The surface we are looking at belongs to a DUF2185 domain-containing protein from Bacillota. It is a stretch of strands rich in methionine, flanked by helical residues and an acidic loop, and an antibody Fv was modelled over it.

Here is the target: MFGKKKVFEDLPNTMVLTTKEVIANKRGILFVSHDADDGMWQFHCGTDVDMEDAMMVALEEIIDFDPAITAIADLPLGWVAWREDITSPWKREEAN

And here is the starting antibody: VH: EVQLVQSGGGLVKPGGSLRLSCAASGIEIELNLMSWVRQAPGKGLEWVSVIFLLGSTYYADSVKGRFTISRDNSKNTLYLQMNSLRAEDTAVYYCARYGYRSPNRKNLNYWGQGTLVTVSS VL: DIQMTQSPSSLSASVGDRVTITCRASQSIRYYLNWYQQKPGKAPKLLIYAASNLESGVPSRFSGSGSETEFTLTISSLHPDDFATYYCQQYNFGHPFTFGQGTKVEIK

Modelled complex:
């Protein structure tokens, strides 16, 4: 990626959502949403997410887990970002 | 059904220490965002501390360096270790759990019954 | 940090009255605001989340409104059970969680 490194405007202790599959199974983050309804950041390894697998973590914890998400730190409210694998560039779109 | 049952607390002299406990049932503490909130007699609520799933902890400035939040996942129990206690730490201490399902996220939707800590000479 | 100011600090009202409590934020928190009820000797109970949504099991006489910096909790017809202290709480992302100082509702 070109340009200067991005940082999240959110504080490091901001509550964000991930899944057991990301944390416990050490799978890569492939899908990110910045939810318009409550401003939540979500970090997933796929599209099939069971909310029973949801885990609340600190923003700095998930950044430490996968620093590549800093490339989309400027993702606007109501947008999603995804990539095909951990070596692919992020793609962005407005959520429906 | 979610229940948070608190124990510990009591009377302690300034400079002393106490450990508060919060035993959970109906949820796994290791999968939930947990916090401590306190209320001085006749005063409002004050957030104290939070522990995130991956172990990061955060504190209100008024307790930073003196209090430690922790958990024992095998006992499904949250703790608050309070050191170097001061008269202004006198309060009822609550443990609480944050919601995690949209749209009811980031709110304290389950509370323990409260534990009184009195710091007095 | 975001300061939350409630008004009034206390009020007296009769059963059946309409009661309105206001919460003002020191900067915009959009709609990231909760309301809690606390009765003497009890833990706080969540009433309203995201400014206007009733928590499960909360009577419909409670309602919340507002956004940005000004928020209102309304009890349309006060019941004896509603004698309590009410707190607003902001959870705007990236800021410490803060509570208003509380509003005590006393029944005449």

Every structure and outcome that follows came from a structural model, so treat them as likely but untested predictions. Numbering runs sequentially along each chain, and antibody residues are always marked heavy or light.

At the start, heavy CDR2 lay across target Met55, Val57 and Ala58 and hydrogen-bonded to target Glu60 and Glu61. Heavy CDR3 and light CDR1 met the acidic loop around target Asp37 and Asp38.

The first mutant combined heavy p.Leu31Ile, heavy p.Tyr58Leu and light p.Tyr31Asp, and predicted affinity was far lower. Heavy Leu31 had rested against target Lys20, heavy Tyr58 had hydrogen-bonded to target Glu60, and light Tyr31 to the backbone of target Ala36 and Asp37. The mutant could not be placed reliably, but losing those hydroxyls and bringing a carboxylate to an acidic loop were plausible costs.

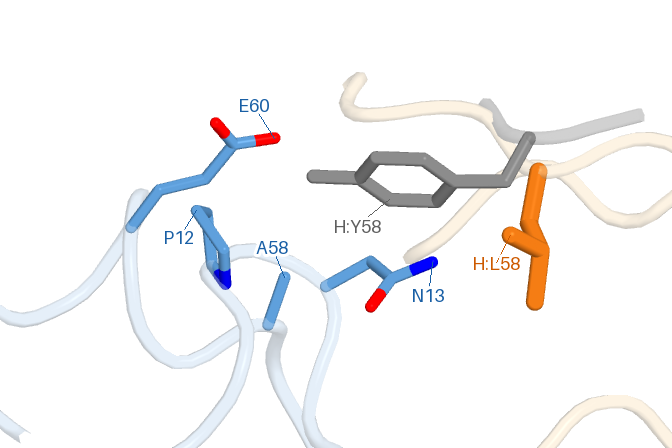
Heavy p.Tyr58Leu is shown near target Asn13, Ala58 and Glu60, with the old side chain gray, the new one orange and target residues blue. Only one of the repeated predictions is pictured each time, with dashes for its possible hydrogen bonds; the discussion ignores those that don't recur across predictions.

Heavy p.Phe52Arg with light p.Phe93Leu gave a predicted loss. Heavy Phe52 had covered target Met15, Val57 and Ala58, while light Phe93 had touched target Gly39. Again no dependable complex emerged, though a charge probably sat poorly on that nonpolar patch.

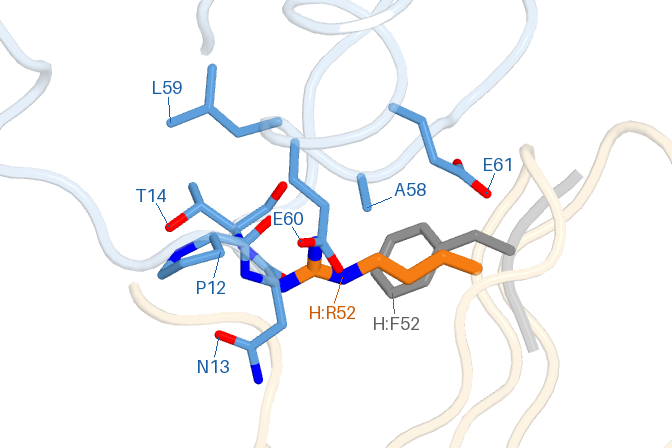
Heavy p.Phe52Arg is overlaid on the earlier pose, near target Asn13, Ala58 and Glu61.

Heavy p.Pro103Asn left predicted affinity about level. Neither side chain made lasting contact, and a hydrogen bond from heavy Ser102 to target Asp37 vanished at no apparent cost. The starting design stayed.

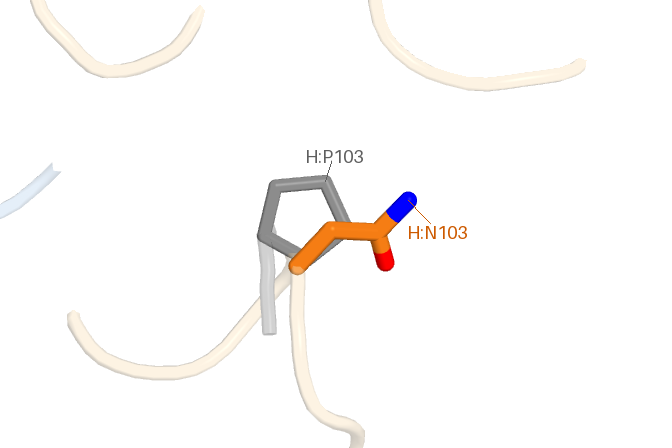
Heavy p.Pro103Asn is shown with no target residue near enough to draw.

Next came heavy p.Leu31Arg and heavy p.Leu54Phe, a pair predicted to be harmful. Heavy position 31 left target Lys20 for Met55 and the backbone of Glu52. The phenylalanine kept leucine's partners, target Ile23, Val57 and Glu61, and added a backbone hydrogen bond, so the contacts offered no clear explanation.

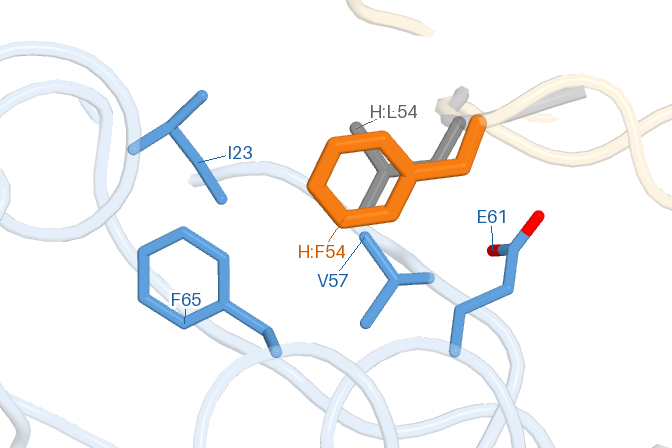
Heavy p.Leu54Phe appears beside target Ile23, Val57 and Glu61.

With heavy p.Leu31Asp, heavy p.Leu53Val and heavy p.Tyr98Trp, predicted affinity was higher. Heavy Leu53 had touched only target Met55; valine lay along Met55, Met56 and Val57, its backbone hydrogen-bonding to that of Met56. Valine favors extended conformations, which may have suited this strand. The aspartate met target Met55, the tryptophan stayed on target Met15, and heavy CDR3 gave up polar links to target Asp35 and Asp37. No mutation could be credited alone, and all three entered the best design so far.

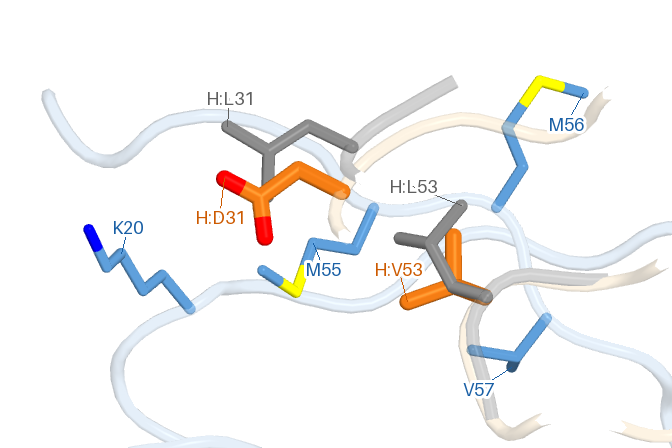
Heavy p.Leu53Val and p.Leu31Asp are shown with target Lys20, Met55, Met56 and Val57.

Heavy p.Leu54Pro, heavy p.Tyr100Asn and light p.Tyr32Ile brought a large predicted loss. Heavy Leu54 had nestled against target Ile23 and Val57, heavy Tyr100 had covered target Leu17, Met40, Ala54 and Met56, and light Tyr32 had bonded to the acidic loop's backbone. Without a trustworthy new structure, we could only suspect that too much nonpolar contact had gone.

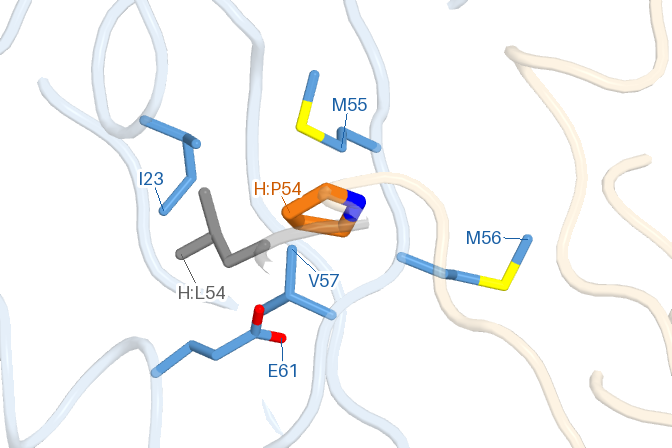
Heavy p.Leu54Pro is drawn near target Ile23, Val57 and Glu61.

Light p.His95Pro, on its own, was predicted to be helpful. Histidine had only grazed target Leu11, whereas proline sat against target Asn13 and formed a backbone hydrogen bond to it. Its ring may have steadied light CDR3 in a useful shape. This mutation was carried forward.

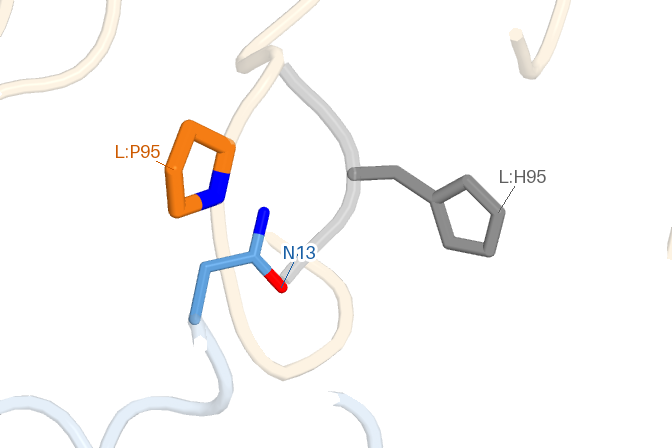
Light p.His95Pro is shown by target Asn13, with the old antibody overlaid on the new pose.

Heavy p.Asn104Lys made no appreciable difference to predicted affinity. Asparagine had no regular partner, and lysine merely brushed target Asp37 and Asp38, perhaps too loosely for its charge to matter. Although heavy Arg101 gained a salt bridge to target Glu52, the mutation was not kept.

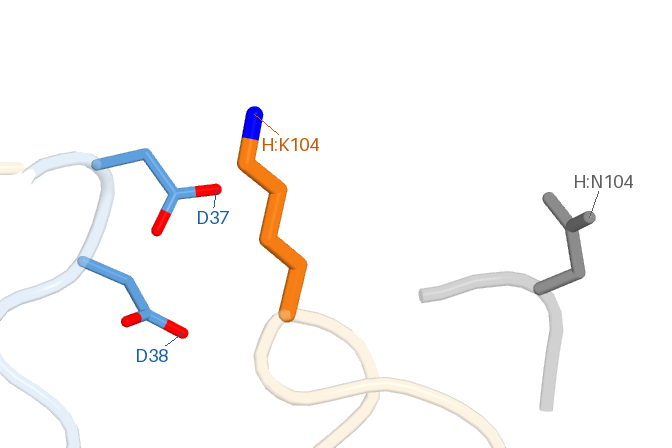
Heavy p.Asn104Lys is shown by target Asp37 and Asp38, with the old antibody overlaid on the new pose.

Heavy p.Asp31Phe with heavy p.Phe52Tyr was predicted to be harmless, but no improvement. Heavy position 31 traded a salt bridge it had by then formed with target Lys20 for nonpolar contact, while heavy Glu28 took up that bridge, possibly compensating. The tyrosine preserved the old ring's contacts and bonded to the backbone of target Asn13. Neither was retained.

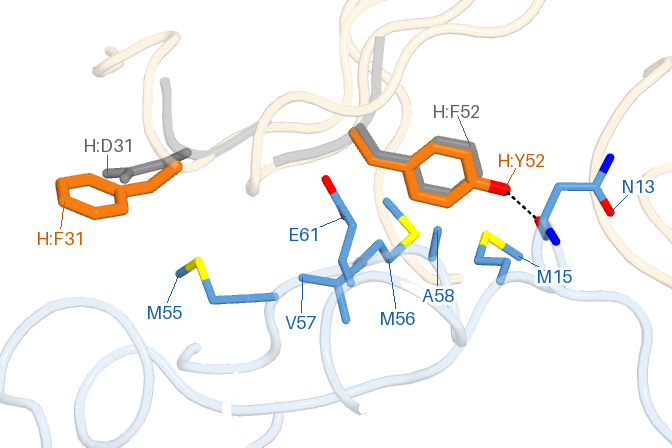
Heavy p.Phe52Tyr and p.Asp31Phe appear with target Asn13, Met15, Met55 and Val57.

Light p.Tyr31Ile and light p.Tyr32Asn together produced a predicted gain. Isoleucine gave up a hydrogen bond to the backbone of target Asp37 but leaned on both Asp37 and Asp38, and asparagine kept the bond to the Asp38 backbone. Light Arg30 reached target Gly39, while light Pro95 lost its hydrogen bond. Smaller side chains may have fitted this loop more comfortably. This became the best design so far.

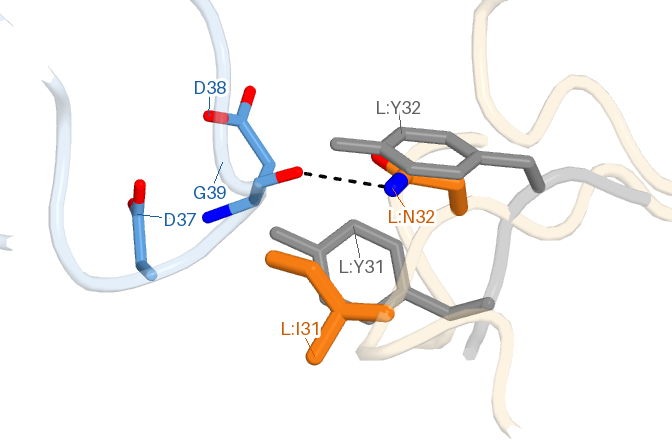
Light p.Tyr31Ile and p.Tyr32Asn are drawn with target Asp37, Asp38 and Gly39.

For heavy p.Gly55Asn, light p.Ile31Tyr and light p.Asn32Lys, predicted affinity was lower. The hydrogen bonds to target Glu61 and Asp38 survived, but light position 31 lost target Asp38, and light Arg30 came away from target Asp38 and Gly39. Renewed bulk in light CDR1 was a possible cause, though the heavy mutation could have contributed.

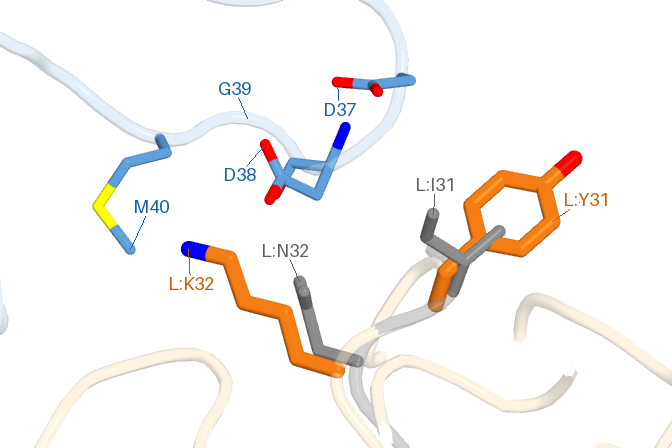
Light p.Ile31Tyr and p.Asn32Lys are drawn with target Asp37, Asp38, Gly39 and Met40.

Heavy p.Arg105Phe plus light p.Arg30Met was predicted to be neutral and was set aside. Heavy position 105 had no stable partner before or after. Methionine touched target Asp38 and Gly39 as arginine had, suggesting that charge was dispensable there.

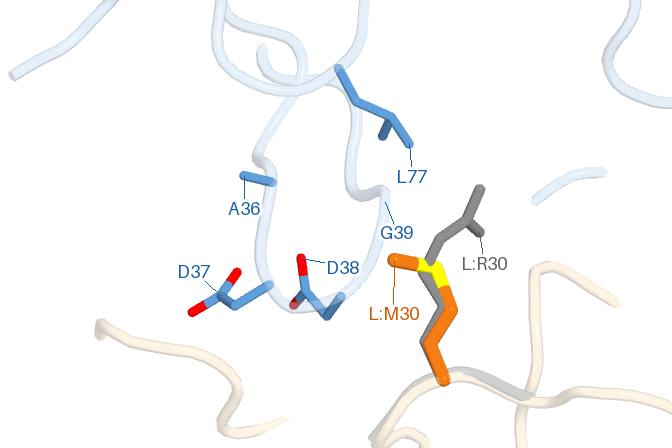
Light p.Arg30Met is shown near target Asp37, Asp38 and Gly39.

A mutant carrying heavy p.Arg101Ser, light p.Arg30Met and light p.Phe97Trp also left predicted affinity about unchanged. Serine dropped salt bridges to target Asp37 and Asp38, methionine again held the loop, and tryptophan newly reached target Met15. Either those bridges mattered little or the changes offset one another. None was kept.

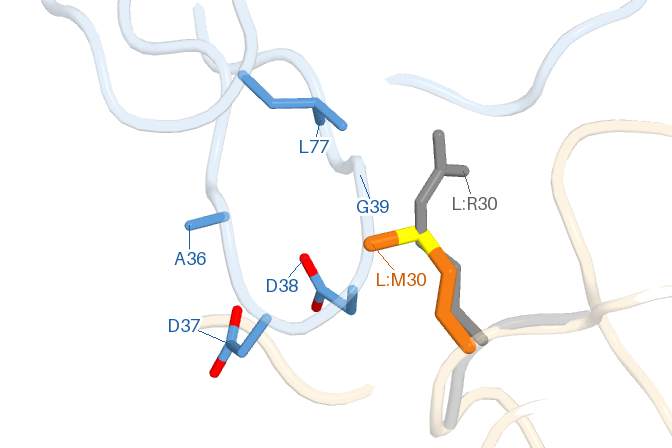
Light p.Arg30Met appears in this mutant with target Asp38, Gly39 and Leu77.

Heavy p.Leu54Ser alone caused a large predicted loss. Serine hydrogen-bonded to target Glu61 but abandoned target Ile23 and Val57. Its neighbors suffered too: heavy Val53 lost its backbone pairing with target Met56, and heavy Gly55 its bond to target Glu61. Leucine apparently anchored the loop in a way that new polar bonds could not replace.

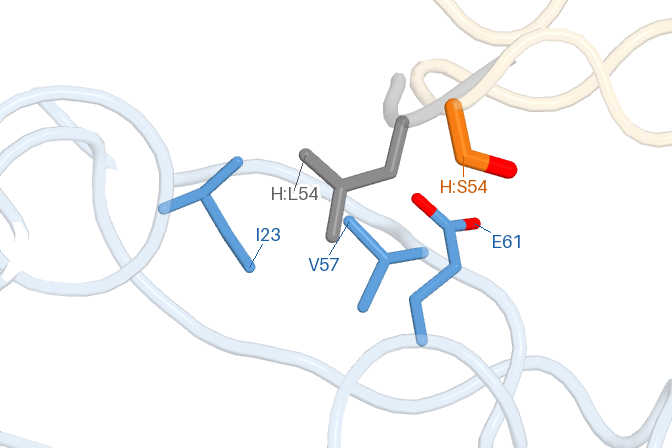
Heavy p.Leu54Ser is shown with target Ile23, Val57 and Glu61.

Heavy p.Phe52His with light p.Arg30Gly was predicted to be very harmful. The smaller, more polar ring kept target Val57 and Ala58 but lost Met15, and glycine let go of target Asp38 and Gly39. Either could have been responsible, and a new contact from light Phe97 to target Met15 did not make up the difference.

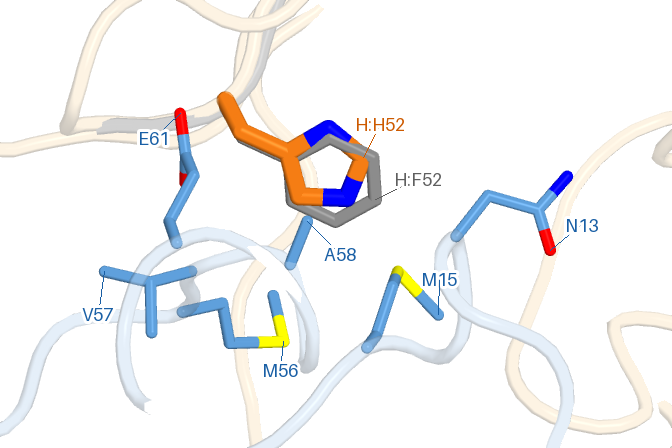
Heavy p.Phe52His is shown with target Met15, Val57 and Ala58.

So the best design overall carried heavy p.Leu31Asp, p.Leu53Val and p.Tyr98Trp, with light p.Tyr31Ile, p.Tyr32Asn and p.His95Pro. Its complex was modelled with confidence, and its predicted affinity was far higher than at the start.

Here is its sequence: VH: EVQLVQSGGGLVKPGGSLRLSCAASGIEIEDNLMSWVRQAPGKGLEWVSVIFVLGSTYYADSVKGRFTISRDNSKNTLYLQMNSLRAEDTAVYYCARWGYRSPNRKNLNYWGQGTLVTVSS VL: DIQMTQSPSSLSASVGDRVTITCRASQSIRINLNWYQQKPGKAPKLLIYAASNLESGVPSRFSGSGSETEFTLTISSLHPDDFATYYCQQYNFGPPFTFGQGTKVEIK

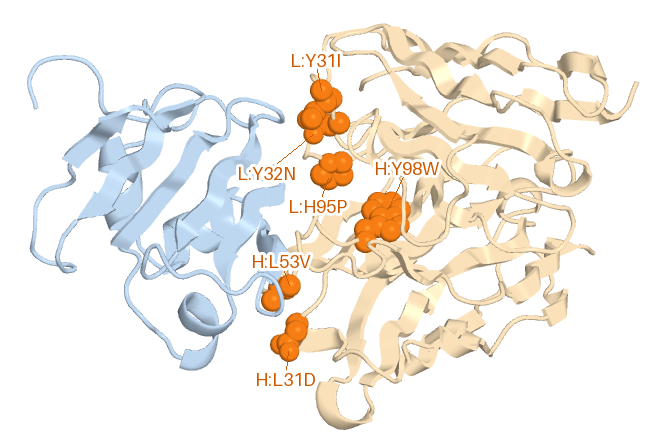
The whole final complex is shown with the target pale blue, the antibody pale orange and side chains that differ from the start as orange spheres.

What, then, did this target want? The predictions favored a nonpolar core in heavy CDR2: phenylalanine or tyrosine at 52 over target Met15, valine at 53 paired with the backbone of target Met56, and, most clearly, leucine at 54 against target Ile23 and Val57. Heavy Gly55, Ser56 and Tyr58 edged that core with hydrogen bonds to target Glu60 and Glu61. On the light chain, they favored proline at 95 beside target Asn13, the compact pair Ile31 and Asn32 at the acidic loop, and probably a long side chain at 30. Positive charge near that loop earned little in these models. The things to avoid appeared to be charge or histidine at heavy 52, stripping several contacting tyrosines across both chains at once, and above all trading the leucine anchor for a small polar residue.